Reshaping a nanobody against adenylyl-sulfate kinase

The nanobody covers a patch of bacterial adenylyl-sulfate kinase where several loops meet short stretches of helix, mixing exposed hydrophobic side chains with charged groups and open backbone. Every structure and binding verdict here comes from calculation, not from experiment.

Target sequence: MAGRALWITGLPGSGKSTIADAIKALHPEFVILRMDELRKTVTPEPTYSDAERDIVYRSLVFLAKKLTDLGHNVIIDATGNMRKWRKLARGLLPQYTEIYLKCPLEECMSREGRRRKTRGAPRKIYKKGKKGAPVPGMSAPYEEPLRPEIIINTSQVTVREAVDLIGEKTF

Starting nanobody: QLQLVESGGGLVQAGGSLRLSCTASGSYYAIGWFRQGPGKEREFVAYIRASDGSTYYADSVKGRFTISRDNAKNTLYLQMNSLKSEDTAVYYCAAYGLIDSPDALVWGKGTRVTVSS

Folding the sequences together gives this model.
Amino acid sequence: MAGRALWITGLPGSGKSTIADAIKALHPEFVILRMDELRKTVTPEPTYSDAERDIVYRSLVFLAKKLTDLGHNVIIDATGNMRKWRKLARGLLPQYTEIYLKCPLEECMSREGRRRKTRGAPRKIYKKGKKGAPVPGMSAPYEEPLRPEIIINTSQVTVREAVDLIGEKTF
Amino acid sequence: QLQLVESGGGLVQAGGSLRLSCTASGSYYAIGWFRQGPGKEREFVAYIRASDGSTYYADSVKGRFTISRDNAKNTLYLQMNSLKSEDTAVYYCAAYGLIDSPDALVWGKGTRVTVSS
């Protein structure tokens, strides 16, 4: 009766949201829980402090738990950079699958630069704000999954191939 | 959350040097440079990973370009030496924001570099 939960984790540039969207396109019953959407409501002026991050990630897992208890399938589209949050999800979600997307940063940056033909199309995610610590918050660690159910190197496969592999291993 | 402003472009003779700057107004996971020459696709040049300072360079610029940063000023530099006419391009600063922010590159407006023969 409990629904499935797929946590798609990986560093920025690894393709998490692209793959989440592609899975939903083939399996429209999935509900995608995105960290950036959650933050728009819960922390509209984010500090990205450790305390805030802990609350937001634990809230995301709580939502996933409630949805899966009701029988919904969910995709968690969020970096989840610390193992503690993914471990919490694994403990609370009975049909949990952790999908680790790897992409060597040079390869993924190269690929993104080549695919973007729009010249000088700046994207500003910047909100006018106060100066914070210049660098330390930017280097928050990423703790690699220790035993993910699925590992995909997104520089070596297409989006469709990645989705097919995920489907074979979970459906 | 992140804004990038490039500066330092200009006209330079082949064999010369130029230094580009990119000031970031926020936090990032990785930051670097791309360029787009006339009639060409945008291509990767170099980047720095914020966590450990590791650097990567495209083969076409290895040994000629050096990427560095000044953390106190939150500013990225690209020192370009031994410039060639094929280095003529608009140079863009680009970054991935904080590790749990949107999974897309943030781009500056670019700064033009022209290498004359």

Residues are numbered sequentially along each chain, not by an antibody scheme. All swaps are in the nanobody.

1. What does Tyr28Lys + Leu98Phe do to the starting design? It is predicted to weaken binding greatly. Originally, Tyr28 grazes the target's Met138 and Leu98 rests against the target's Tyr48. A charge beside methionine or a bulkier ring beside tyrosine could each fit poorly, but the mutant cannot be placed reliably, so both are conjecture. The starting design stays.

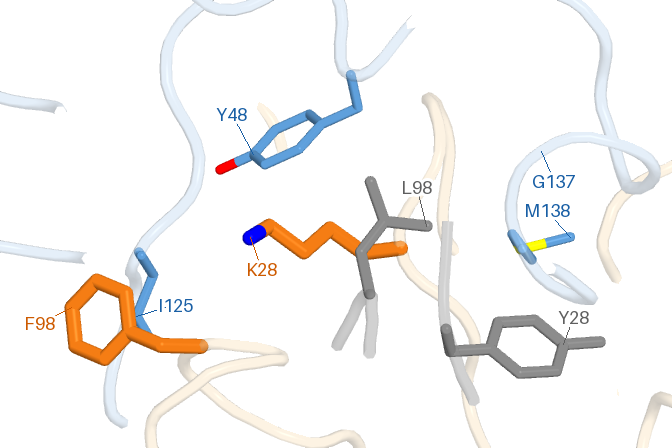
Leu98Phe + Tyr28Lys laid onto the earlier pose, with old side chains gray, new ones orange, and target residues Tyr48, Ile125, Gly137 and Met138 blue. Throughout, dashed lines are the polar contacts of just the one model drawn; some don't hold up in repeat predictions, and the text doesn't count them.

2. How does Ser27Ile + Ser51Val + Tyr96Ala + Ile99Val fare? It underperforms the start in silico, with no dependable pose. The serines make little contact, whereas Tyr96 covers the target's Pro12, Gly13, Leu105 and Met109, and Ile99 nestles among its Leu11, Pro12, Asn81, Ala140 and Tyr142. Trimming these two side chains probably costs hydrophobic packing, although no swap is isolated.

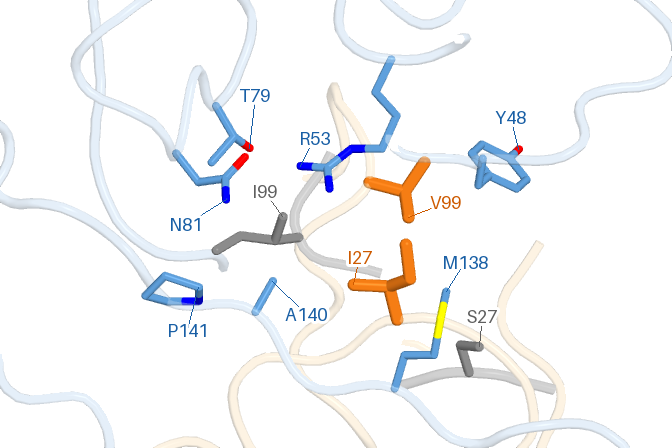
Ile99Val + Ser27Ile, shown with target residues including Thr79, Asn81, Met138 and Ala140.

3. What follows from Tyr47Asn + Ile99Ala? The pair is expected to reduce affinity. Tyr47 lies along the target's helical Leu105, Glu106 and Met109 and hydrogen-bonds to that glutamate's backbone. Asparagine would cover less of the helix, and alanine would fill little of the space Ile99 occupies. The new contacts are uncertain, so lost packing is only an inference.

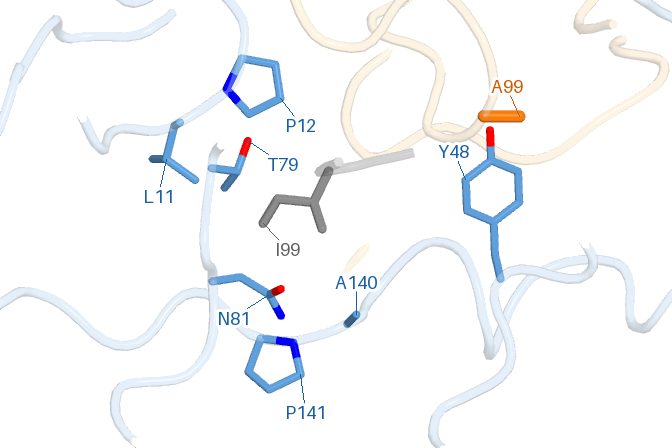
Ile99Ala overlaid on the earlier pose, with target residues including Leu11, Pro12, Asn81 and Ala140.

4. Where does Tyr96Arg + Ser101Phe lead? Predicted binding is weaker than for the start, and no trustworthy arrangement emerges. Arginine would bring a charge to the largely nonpolar target patch around Pro12, Leu105 and Met109. Phenylalanine adds bulk where Ser101 only brushes the target's Tyr48. Either could be responsible.

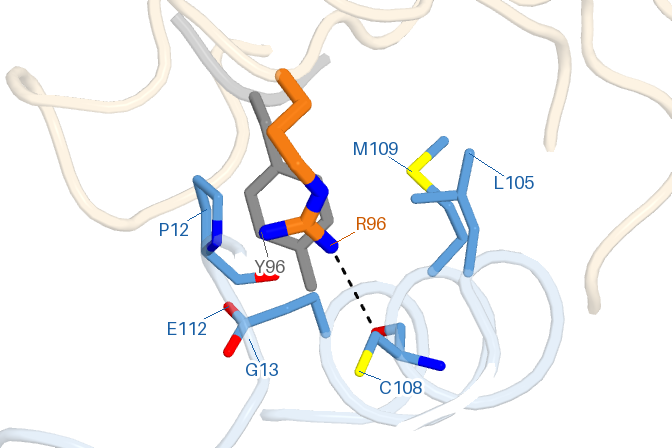
Tyr96Arg with target residues including Pro12, Gly13, Leu105 and Met109.

5. What if the pairing is Ala30Val + Tyr96Arg? This is predicted to diminish binding sharply, again without a clear pose. Ala30 and Tyr96 both touch the target's Leu105, so valine may crowd a patch that is also losing its aromatic cover. Every mutant so far that removes Tyr96 falls behind, which suggests that its ring suits this spot.

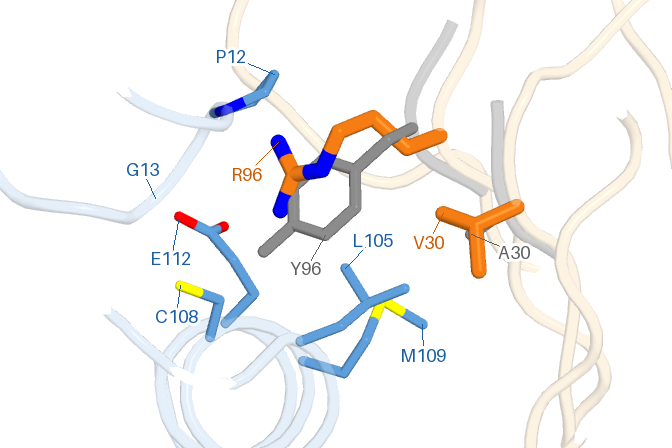
Tyr96Arg + Ala30Val, with target residues including Pro12, Leu105, Cys108 and Met109.

6. Does Ser51Tyr + Pro102Ser make a difference? Predicted binding is essentially unchanged. Tyr51 leans on the target's Ser139 and Pro141, where serine only skimmed Ser139, and position 102 stays at the fringe of the target's Asp36. Meanwhile the nanobody's Asp103 loses its packing against the target's Pro12. Gain and loss may cancel, and the start remains the best design so far.

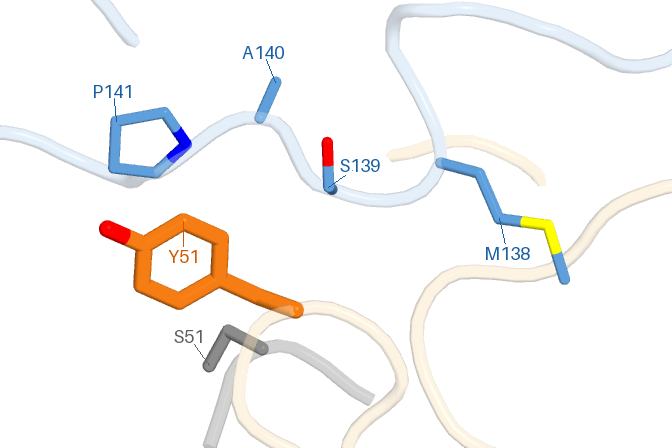
Ser51Tyr with the target's Met138, Ser139, Ala140 and Pro141.

7. What comes of Ser27Ile + Ala30Phe + Tyr47Arg + Tyr56Lys? The mutant underperforms heavily in silico. Ser27 has no steady partner, but Ala30, Tyr47 and Tyr56 all meet the target helix bearing Leu105 and Glu106. Positive charges might seem a match for that glutamate, yet losing both rings and enlarging Ala30 may outweigh any attraction. No reliable pose is available to check this.

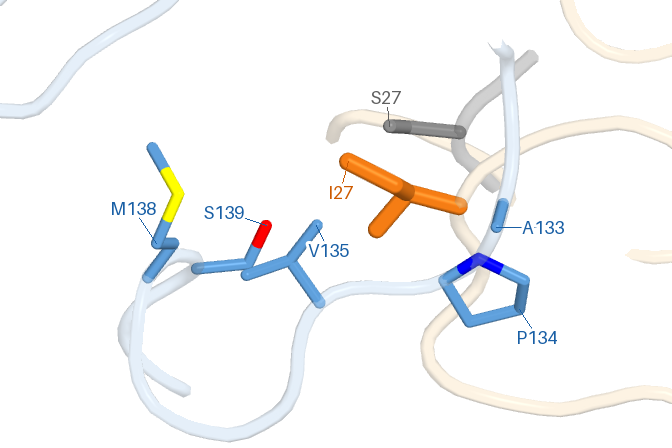
Ser27Ile with target residues including Val135, Met138 and Ser139.

8. How does Tyr47Met + Asp103Gly compare with the start? It is predicted to strengthen binding. Met47 still covers the target's Leu105, Glu106 and Met109, though without tyrosine's hydrogen bond. Gly103 gives up aspartate's salt bridge to the target's Lys16 and its hydrogen bonds to the backbone of Gly13, Gly15 and Lys16. These losses do not explain a gain, but the nanobody also shifts: its Phe34, Arg49 and Ser101 now press on the target's Ser110, Leu105 and Tyr48, respectively. Glycine's flexibility may permit that resettling. Both swaps are carried forward.

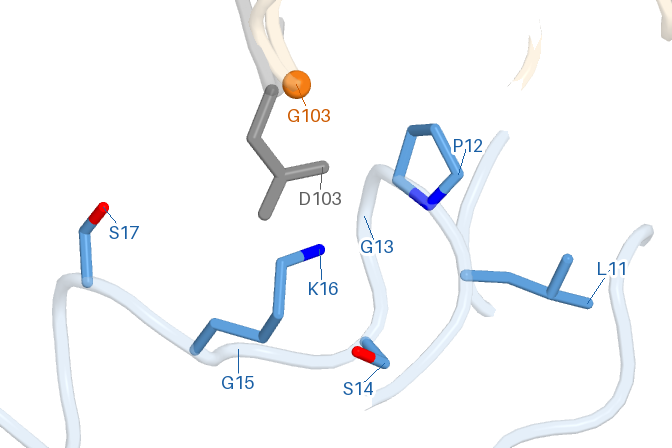
Asp103Gly with the target stretch from Leu11 to Ser17.

9. What happens on adding Gly32Met + Ile99Leu + Ser101Thr + Leu105Val? Expected affinity stays about level with the best design so far. In a shifted pose, Met32 reaches the target's Leu105 and Met109, Val105 adds the target's Pro12, and Thr101 keeps contact with its Tyr48. Leu99, however, loses isoleucine's packing with the target's Pro12, Asn81 and Ala140. The trade appears even, and these swaps are not kept.

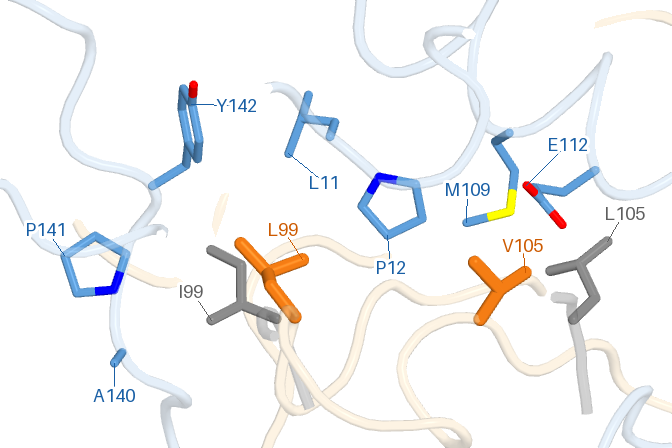
Ile99Leu + Leu105Val, with target residues including Leu11, Pro12, Met109 and Tyr142.

10. What is the effect of Tyr28Phe + Asp100Gly? Predicted binding is much weaker, and the mutant's placement is unresolved. Tyr28, which lies against the target's Gly137, loses only a hydroxyl. Removing Asp100 eliminates salt bridges to the target's Arg39 and Arg53. That seems the likelier cause, though the swaps are not tested separately.

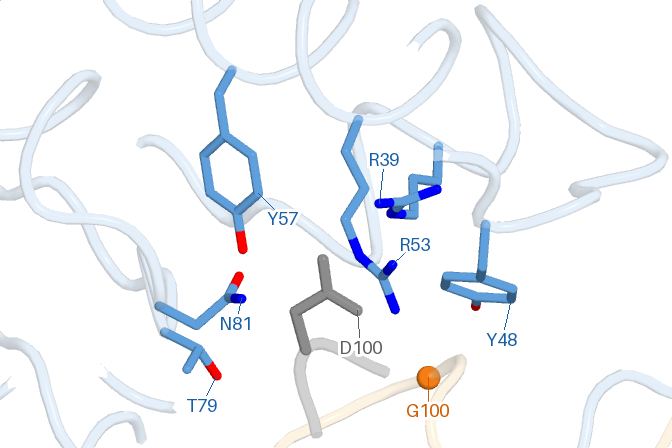
Asp100Gly laid onto the earlier pose, with target residues including Arg39, Tyr48 and Arg53.

11. How about Gly32Ala + Ser101Phe? This pair is expected to reduce affinity. Gly32 sits just within reach of the target's Met109, and Ser101 now rests on the target's Tyr48. Both swaps add nonpolar bulk, but without a credible pose the contacts do not explain the decline.

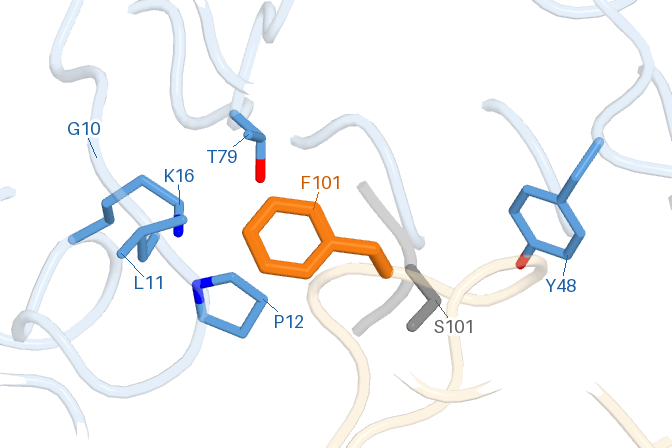
Ser101Phe superimposed on the earlier pose, with target residues including Lys16, Tyr48 and Thr79.

12. What does Tyr56Lys + Leu98Glu + Ile99His + Asp100Ile bring? It is predicted to weaken binding severely, leaving no well-defined complex. Lys56 replaces a ring that meets the target's Glu106. The other swaps invert the chemistry of the nanobody's long binding loop: polar groups replace the hydrophobic ones facing the target's Tyr48, Leu11 and Tyr142, while a hydrocarbon replaces the acid paired with its Arg39 and Arg53. Several mismatches probably add up.

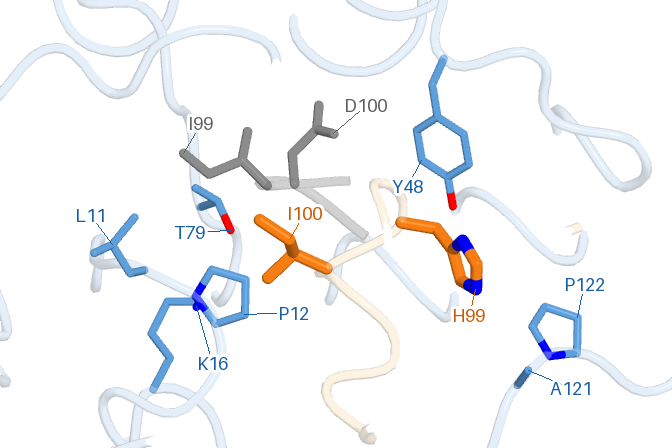
Ile99His + Asp100Ile laid onto the earlier pose, with target residues including Leu11, Pro12, Lys16 and Tyr48.

13. How does Met47Tyr + Gly97Gln + Ser101Tyr + Ala104Gly turn out? It is predicted to boost binding greatly, and all four swaps are kept. The restored Tyr47 retains methionine's helix contacts and adds a hydrogen bond to the target's Glu106. Tyr101 lies against the target's Asp36 and Lys40, while its backbone bonds to Tyr48, serine's former partner. Gly104 makes a backbone hydrogen bond to the target's Glu112, which alanine hardly reached, and Gln97 merely grazes the target's Pro12. The pose shifts too: Leu98 now meets the target's Asn81 and Tyr142, Ile99 moves to its Tyr48, and Asp100 pairs with its Lys16. The gain may come from this rearrangement as a whole, and no single swap can claim it.

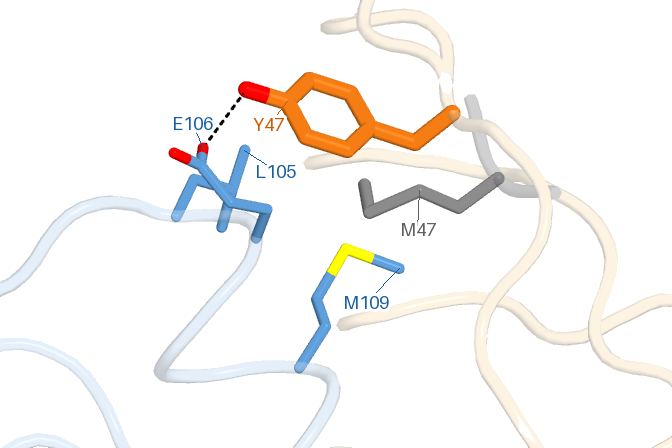
Met47Tyr with the target's Leu105, Glu106 and Met109.

14. Where does Ala50Trp + Leu98Thr + Ile99Leu + Tyr101Phe take this design? It underperforms the best design so far by a wide margin in silico. Tryptophan may be too large where Ala50 meets the target's Met138, and threonine too short and polar to replace Leu98 against the target's Tyr142. The other swaps change the branching beside the target's Tyr48 and strip the hydroxyl from the ring beside its Asp36 and Lys40. With the pose uncertain, none can be singled out.

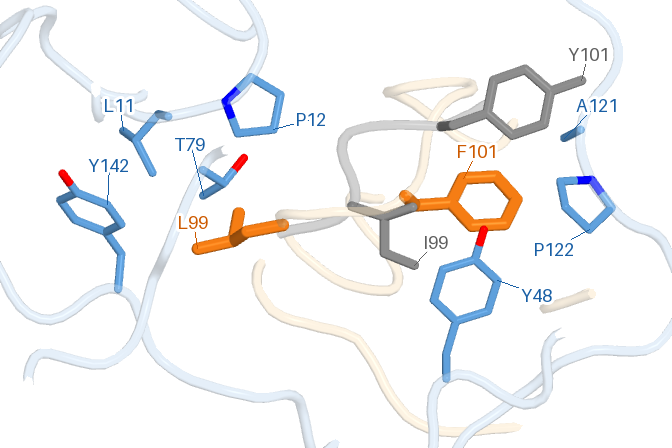
Ile99Leu + Tyr101Phe, with target residues including Leu11, Tyr48, Thr79 and Tyr142.

15. What results from Ser27Tyr + Arg49Phe? The pair is expected to reduce affinity substantially and is dropped. Phe49 sits more firmly on the target's Leu105 than arginine did, but Tyr27 loses serine's contact with the target's Gly137 while keeping Met138 and Ser139. The nanobody's Tyr28 also loses its backbone hydrogen bond to Gly137, and its Gln3 and Phe34 leave the target's Ile125 and Gly113. A bulky ring at position 27 may pry the two backbones apart.

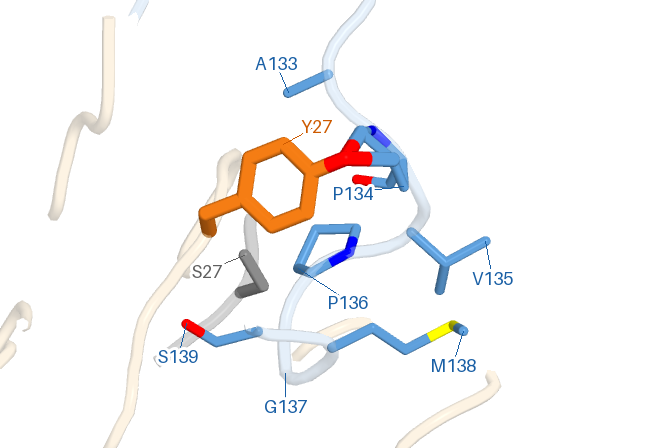
Ser27Tyr with the target stretch from Ala133 to Ser139.

The best design overall is mutant 13, which has a confidently modelled interface and far stronger predicted binding than the start. Because position 47 returns to tyrosine, its net swaps are Gly97Gln + Ser101Tyr + Asp103Gly + Ala104Gly.

Final nanobody: QLQLVESGGGLVQAGGSLRLSCTASGSYYAIGWFRQGPGKEREFVAYIRASDGSTYYADSVKGRFTISRDNAKNTLYLQMNSLKSEDTAVYYCAAYQLIDYPGGLVWGKGTRVTVSS

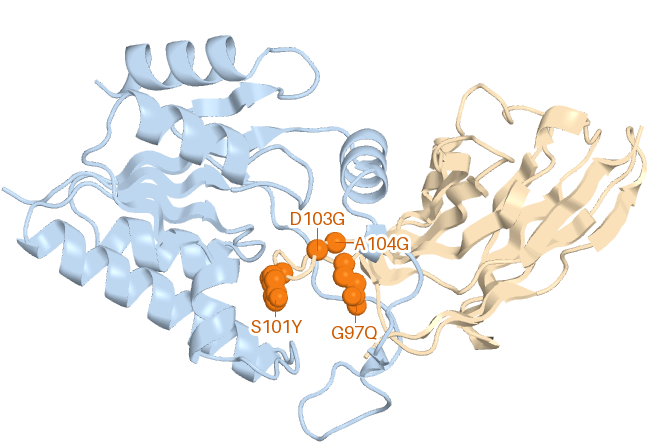
The whole final complex, with the target pale blue, the nanobody pale orange and side chains that differ from the start as orange spheres.

What does this target want from a binder? The predictions favor broad, uncharged side chains over its Leu105 and Met109, supplied by the nanobody's Tyr96 and Tyr47, with methionine also workable at 47. In the long binding loop, they favor hydrophobic Leu98 and Ile99, an acid at 100 to meet a positive target residue, and Tyr101 together with flexible glycines at 103 and 104. A small residue at nanobody position 27 appears to let the neighbouring backbone pair with the target's Gly137.

The predictions disfavor mutants that put charges in place of the contacting tyrosines, shrink positions 96 or 99, remove Asp100, or add bulk at 27, 30 or 50, although each lesson rests on combined swaps. Polar contacts are not all worth preserving: the nanobody's Asp103 starts with a salt bridge and backbone hydrogen bonds to the target, yet the designs with the strongest predicted binding do without it.